The target is a nuclear transport factor 2 family protein from Pseudomonadota.

Target sequence: MSEIKPGTRATQSVLDHHLNAFPQGIEELLKDYDESSALVTPDKTFKGRKEIEGFFQAFLDGADPAFWPAFRITSMSTVGEVAYLVWEAKPFVPMATDTLYVRDGKIAVQTFTAFSA

Starting nanobody, numbered sequentially along its chain: EVQLVESGGGLVQPGGSLRLSCAASGFDISLSDMSWVRQAPGKGLEWIGVILFFGVILYNPSLKSLVTISRDNSKNTLYLQMNSLRAEDTATYYCARVKPKGSYQDPDALDIWGQGTTVTVSS

Predicted starting complex, target first:
Amino acid sequence: MSEIKPGTRATQSVLDHHLNAFPQGIEELLKDYDESSALVTPDKTFKGRKEIEGFFQAFLDGADPAFWPAFRITSMSTVGEVAYLVWEAKPFVPMATDTLYVRDGKIAVQTFTAFSA
Amino acid sequence: EVQLVESGGGLVQPGGSLRLSCAASGFDISLSDMSWVRQAPGKGLEWIGVILFFGVILYNPSLKSLVTISRDNSKNTLYLQMNSLRAEDTATYYCARVKPKGSYQDPDALDIWGQGTTVTVSS
């Protein structure tokens, strides 16, 4: 019997699921989001599951085959309801950060910023 | 229904500057990787650079000091700023969309192309 349910998942558990969902596809990725979720980027804020789906679908569809072998997390921390990542996937992403604010087992707010070289 | 239309080309003097525009319709450029490519008369295609959908910009190292790629997602428009233009920069300039899973430097990975806009650098 799984002890992790929506609304009772720890912040680390949601972060772990988010990272592991990418090879499983868009349906699994979206399990961590709901209609109140927002993904904030420098260029656009994606509000609700449908817009967030568009973002992650573009990410999954657009990734060069060399992207995932180059992906690595360079810093990760979790403090209370907030998870923070620094990662890279060179040469495509020299550095990026994500912040995940987790509420009731879902990602309520996520920030994502990728930096050019 | 998917279209890219370049504009802003023309005649410019050596040392001058020019900003090209690429208006997209039928798809959202904020969710696509978008490239600029040029072809000088009698020469092959030369990749200029790409803006990845999440905002990272990668340039051909030989052209990096001459060009700046940008976009305005609210206008669904891609831009190429060119400075300190020389006669060898005379070319037809194309914007193009990188197809899913495509390598952005490979011309065969560009699935939607504009008609191109011609830049002539001469005195």

All structures and binding outcomes described here are computational predictions rather than measurements.

## Mutant 1: F54->S

The mutation F54->S, in CDR2 of the nanobody, is predicted to impair binding, and the starting design remains the parent. In that design, F54 lies against a hydrophobic cluster formed by target residues F59, V93, F112 and A114. With serine in its place, no reliable binding mode is found, probably because a small hydroxyl side chain cannot cover the nonpolar surface that the ring buries.

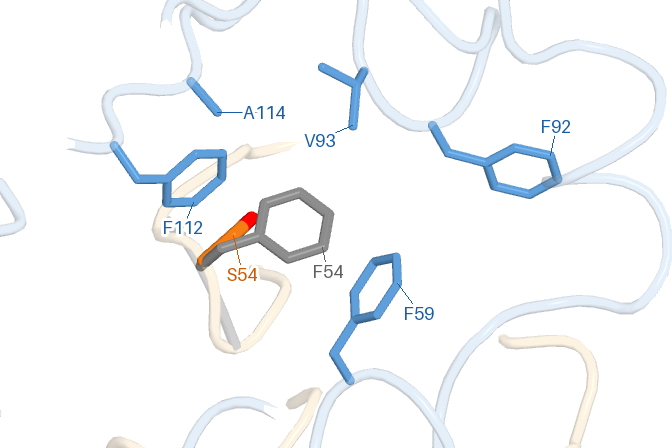
F54->S, with the old side chain in gray, the new one in orange and target residues F59, F92, V93, F112 and A114 in blue. Each close-up shows one of several predicted models, with close polar atoms joined by dashes; a bond that most other predictions lack is treated as absent in the text.

## Mutant 2: I57->S

Predicted binding is unchanged by I57->S in CDR2, and the mutation is not kept. I57 hydrogen bonds to target S116 through its backbone, and serine preserves that bond, as expected for a main-chain interaction. Elsewhere, nanobody P100 loses its contact with target D61 at no apparent cost.

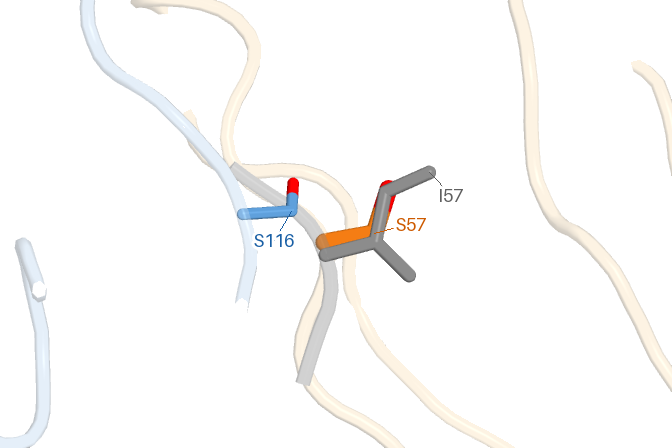
I57->S beside target residue S116.

## Mutant 3: S103->H

In CDR3, S103->H is predicted to be neutral, so the parent stands. The serine only grazes D64, in a target loop, whereas the longer histidine forms a hydrogen bond to it. The new bond may do little more than replace the interactions that both polar groups would otherwise make with water.

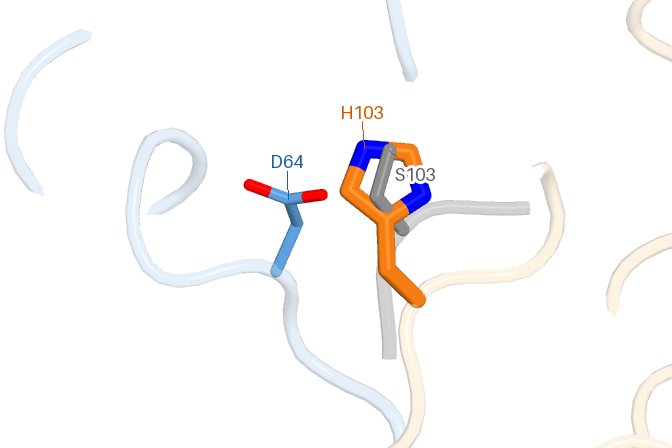
S103->H beside target residue D64.

## Mutant 4: L31->S

Predicted affinity falls with the CDR1 mutation L31->S, which is discarded. The parent's leucine contacts both F46, on a target strand, and A58, on a target helix, whereas the mutant cannot be placed on the target with confidence. Serine is shorter and polar, and presumably fails to bridge these hydrophobic residues.

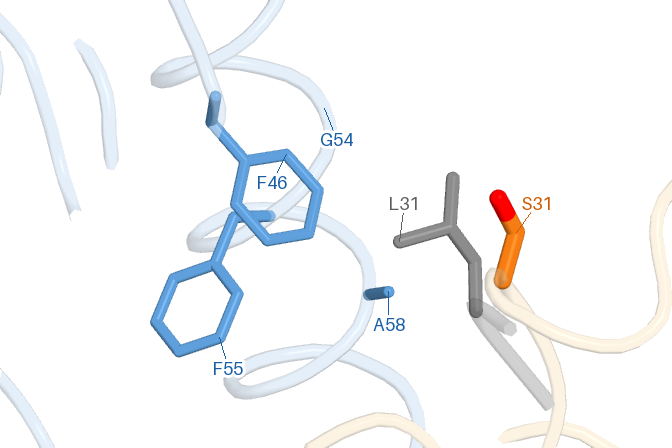
L31->S with target residues F46, G54, F55 and A58.

## Mutant 5: I57->A

I57->A leaves predicted binding about the same and is not adopted. Alanine, like isoleucine and serine, supports the backbone hydrogen bond from CDR2 to target S116. Since branched, polar and small side chains all behave alike here, the position appears to contribute through its main chain.

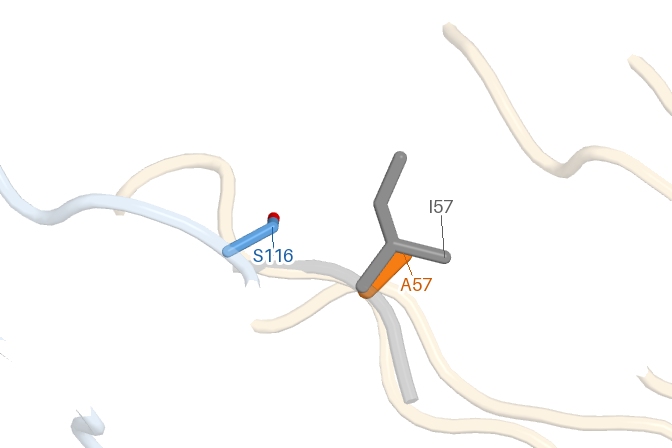
I57->A next to target residue S116.

## Mutant 6: L31->G

L31->G is predicted to be deleterious, and the parent keeps its leucine. Glycine removes the side chain that rests on target F46 and A58, and no well-defined complex emerges. Added flexibility in CDR1 may contribute, but the similar result with serine points to lost hydrophobic packing as the shared cause.

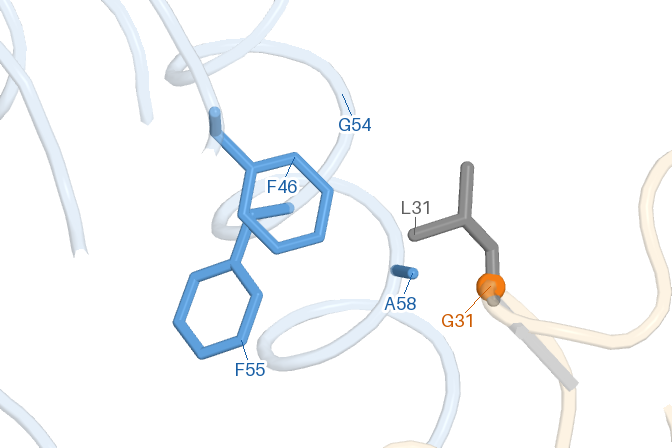
L31->G near target residues F46, G54, F55 and A58.

## Mutant 7: S103->K

With S103->K, predicted affinity holds level and the parent is retained. Lysine could in principle form a salt bridge with target D64, which the serine brushes, but it settles into no persistent contact. Together with the histidine mutant, this suggests that the interface depends little on the side chain at this CDR3 position.

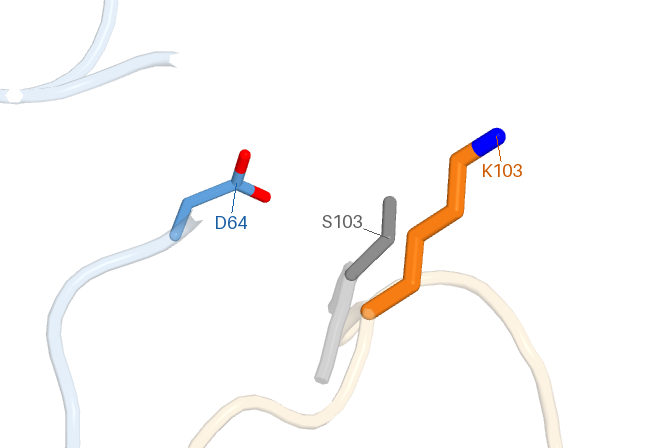
S103->K near target residue D64.

## Mutant 8: F54->N

Predicted binding is reduced by F54->N, and the mutation is dropped. The packing of CDR2 against target F59, V93, F112 and A114 gives way to an uncertain placement of the nanobody. Asparagine is larger than serine but also polar, so both results are consistent with a site that needs a large hydrophobic group.

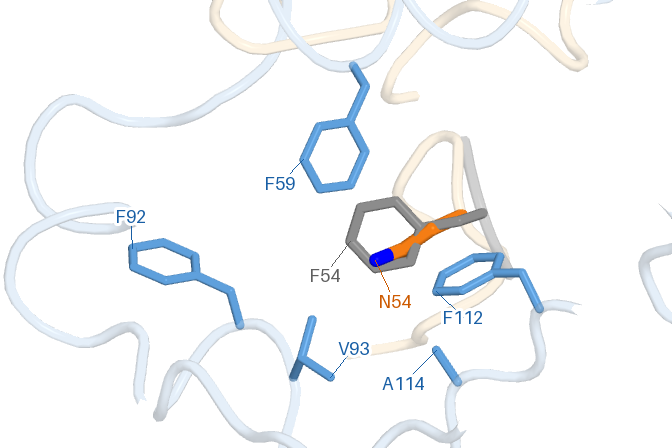
F54->N, overlaid on the parent's pose, with target residues F59, F92, V93, F112 and A114.

## Mutant 9: V56->W

The CDR2 mutation V56->W is predicted to impair binding and is not carried forward. Valine makes a compact contact with A114 on a target strand, while the tryptophan mutant has no dependable bound arrangement. The indole is probably too large for this space and may disturb the neighbouring CDR2 contacts.

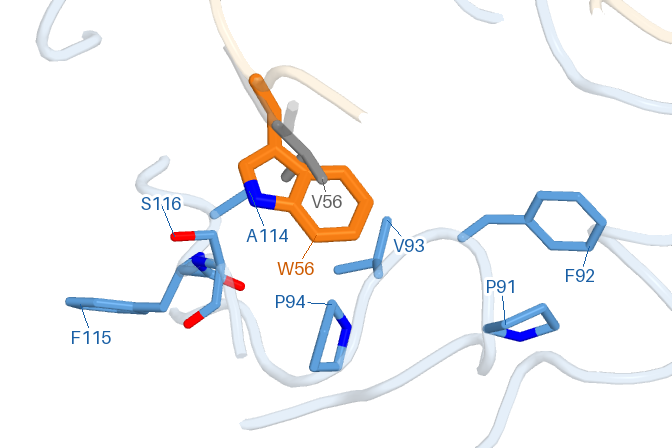
V56->W among target residues P91, F92, V93, P94, A114, F115 and S116.

## Mutant 10: V56->T

At the same position, V56->T is predicted to be neutral, and valine stays in the parent. Threonine exchanges the packing on target A114 for glancing contacts with target F92, V93, P94, A114, F115 and S116. It shares the size and branching of valine, so the contrast with tryptophan suggests that shape matters more here than strict hydrophobicity.

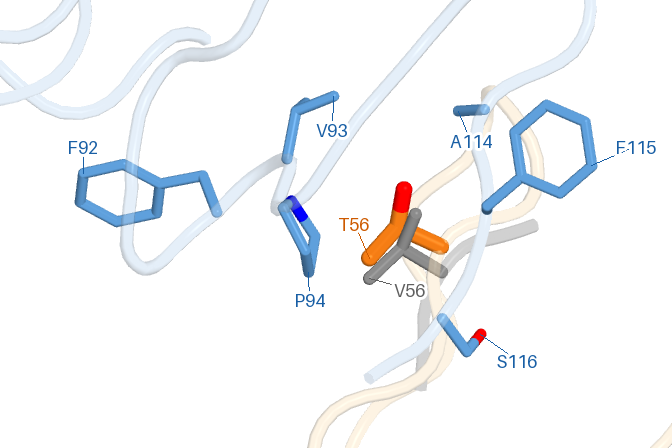
V56->T among target residues F92, V93, P94, A114, F115 and S116.

## Mutant 11: F53->V

Predicted affinity falls when F53->V is introduced into CDR2, leaving the parent as it is. F53 lies across the helical target residues F55, A58 and F59, and without it the modelled complex is poorly defined. Valine is still hydrophobic, but it likely lacks the reach and flat face needed to engage the target's aromatic rings.

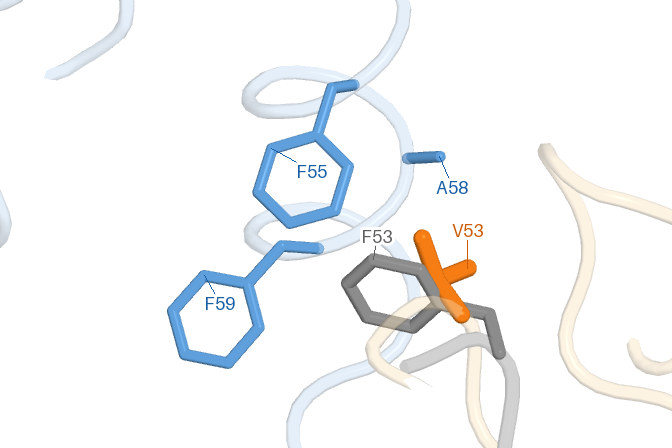
F53->V with target residues F55, A58 and F59.

## Mutant 12: L31->W

L31->W, in CDR1, is predicted to be deleterious and is set aside. Tryptophan offers more nonpolar surface than leucine, yet no convincing binding mode replaces the fit against target F46 and A58. Because serine and glycine are also disfavored, the site seems to call for a hydrophobic side chain of intermediate size.

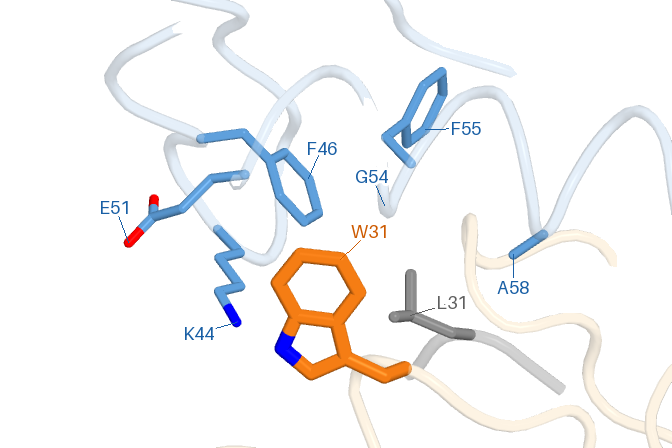
L31->W with target residues K44, F46, E51, G54, F55 and A58.

## Mutant 13: L52->W

Predicted binding is reduced with L52->W in CDR2, so the leucine is retained. L52 rests against F92 in a target loop, whereas the mutant's position on the target is unresolved. Although tryptophan can stack with phenylalanine, its bulk may here crowd the loop or displace the adjacent nanobody residues F53 and F54.

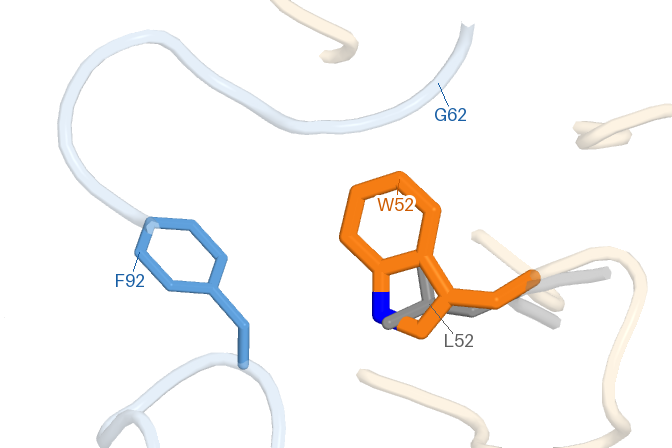
L52->W with target residues G62 and F92.

## Mutant 14: Q105->G

The CDR3 mutation Q105->G is predicted to improve binding, and this mutant becomes the parent. Neither glutamine nor glycine makes a lasting contact with the target, so direct contacts do not explain the gain. Nanobody Y104 does acquire packing against target D64, while nanobody L52 loses its contact with target F92. Glycine may permit a loop conformation that seats the neighbouring tyrosine more favorably.

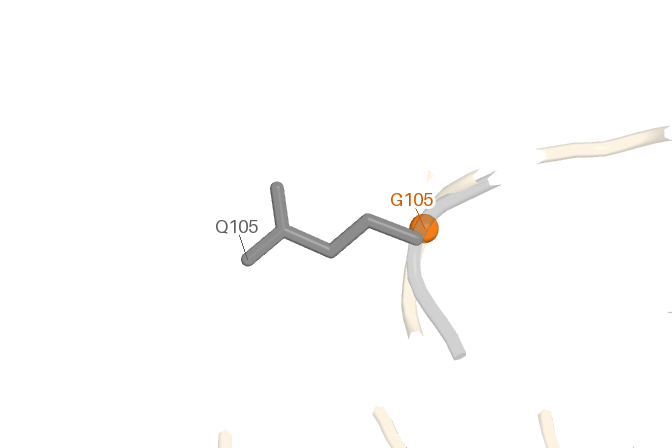
Q105->G, with no target residue close enough to be drawn.

## Mutant 15: L58->I

Relative to the new parent, L58->I in CDR2 is predicted to impair binding, and it is rejected. Both isomers contact target F92, but the mutant loses the packing of nanobody Y104 against target D64. Since Y104 also touches F92, branching closer to the backbone might shift the tyrosine through this shared partner, although the contacts do not establish such a link.

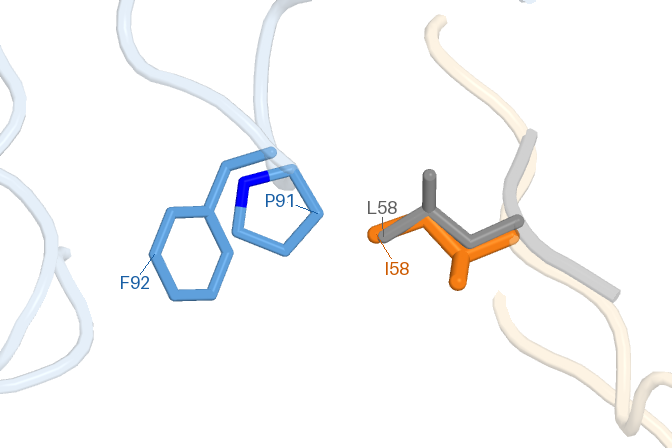
L58->I beside target residues P91 and F92.

## Mutant 16: Y104->G

Y104->G, in CDR3, lowers predicted affinity, and the parent keeps its tyrosine. Y104 packs against target D64 and F92 and hydrogen bonds to D64 through its backbone, whereas glycine maintains none of these interactions. Nanobody S30 and N73 gain hydrogen bonds to target K44 and D43, respectively, and nanobody L52 returns to target F92. These additions apparently cannot compensate for the loss of the ring.

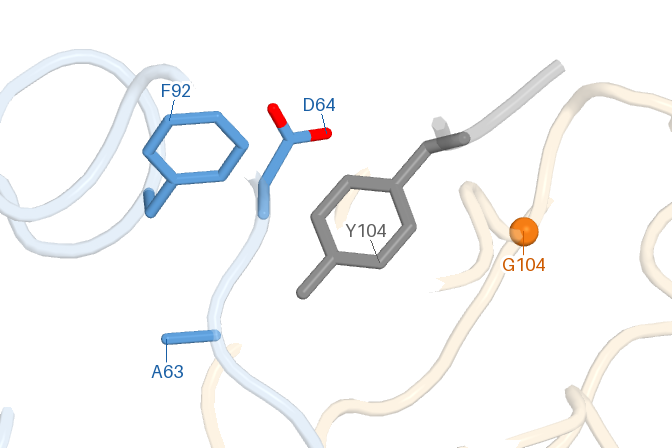
Y104->G with target residues A63, D64 and F92.

## Mutant 17: D33->H

Predicted affinity rises sharply with D33->H in CDR1, and the mutation is carried forward. Aspartate has no stable contact with the target, whereas histidine packs against target G62 and hydrogen bonds to its backbone. Glycine leaves the main chain accessible, which plausibly suits a flat ring with polar nitrogens. Removing a negative charge may also ease repulsion from target D61 and D64, although this mutant does not separate the two effects.

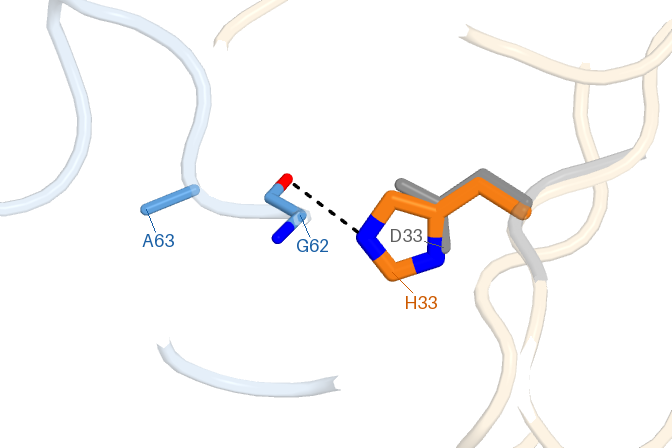
D33->H with target residues G62 and A63.

## The resulting design

The best design overall is Q105->G/D33->H, whose predicted binding is greatly improved over the starting nanobody and whose interface is modelled with confidence.

Final sequence: EVQLVESGGGLVQPGGSLRLSCAASGFDISLSHMSWVRQAPGKGLEWIGVILFFGVILYNPSLKSLVTISRDNSKNTLYLQMNSLRAEDTATYYCARVKPKGSYGDPDALDIWGQGTTVTVSS

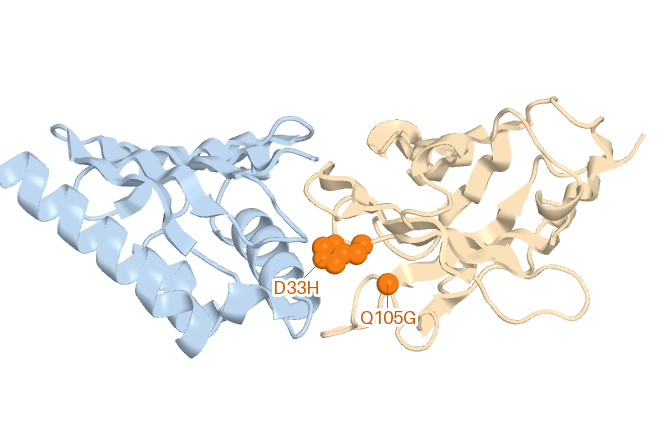
The final complex, with the target in pale blue, the nanobody in pale orange and the side chains changed by Q105->G/D33->H as orange spheres.

The predictions favor a binder that covers the target's hydrophobic surface with closely fitted side chains. Large aromatic residues suit nanobody positions 53 and 54, the first against target F55, A58 and F59 and the second against target F59, V93, F112 and A114. Leucine is preferred at position 31, facing target F46 and A58, and at position 58, facing target F92. Position 56 accepts a small branched residue, either valine or threonine.

Beside this core, the predictions favor engaging the target segment from L60 to D64. Nanobody H33 meets target G62, and nanobody K101 hydrogen bonds to the backbone of target L60 and D61. Nanobody Y104, perhaps helped by glycine at 105, packs against target D64 and F92 and, in the final design, hydrogen bonds to the backbone of target G62 and D64. Framework residue R71 adds a salt bridge to target D43, though neither it nor K101 is tested by mutation. Nanobody positions 57 and 103 tolerate the substitutions tried, even though both form hydrogen bonds in the final complex.

The changes to avoid in the binder, according to these predictions, are small or polar residues at 31 and 54, a shorter side chain at 53, isoleucine at 58 and removal of the tyrosine at 104. Aspartate is much less favorable than histidine at 33. Tryptophan is disfavored at 31, 52 and 56 alike, which suggests that this surface rewards a close fit more than added hydrophobic bulk.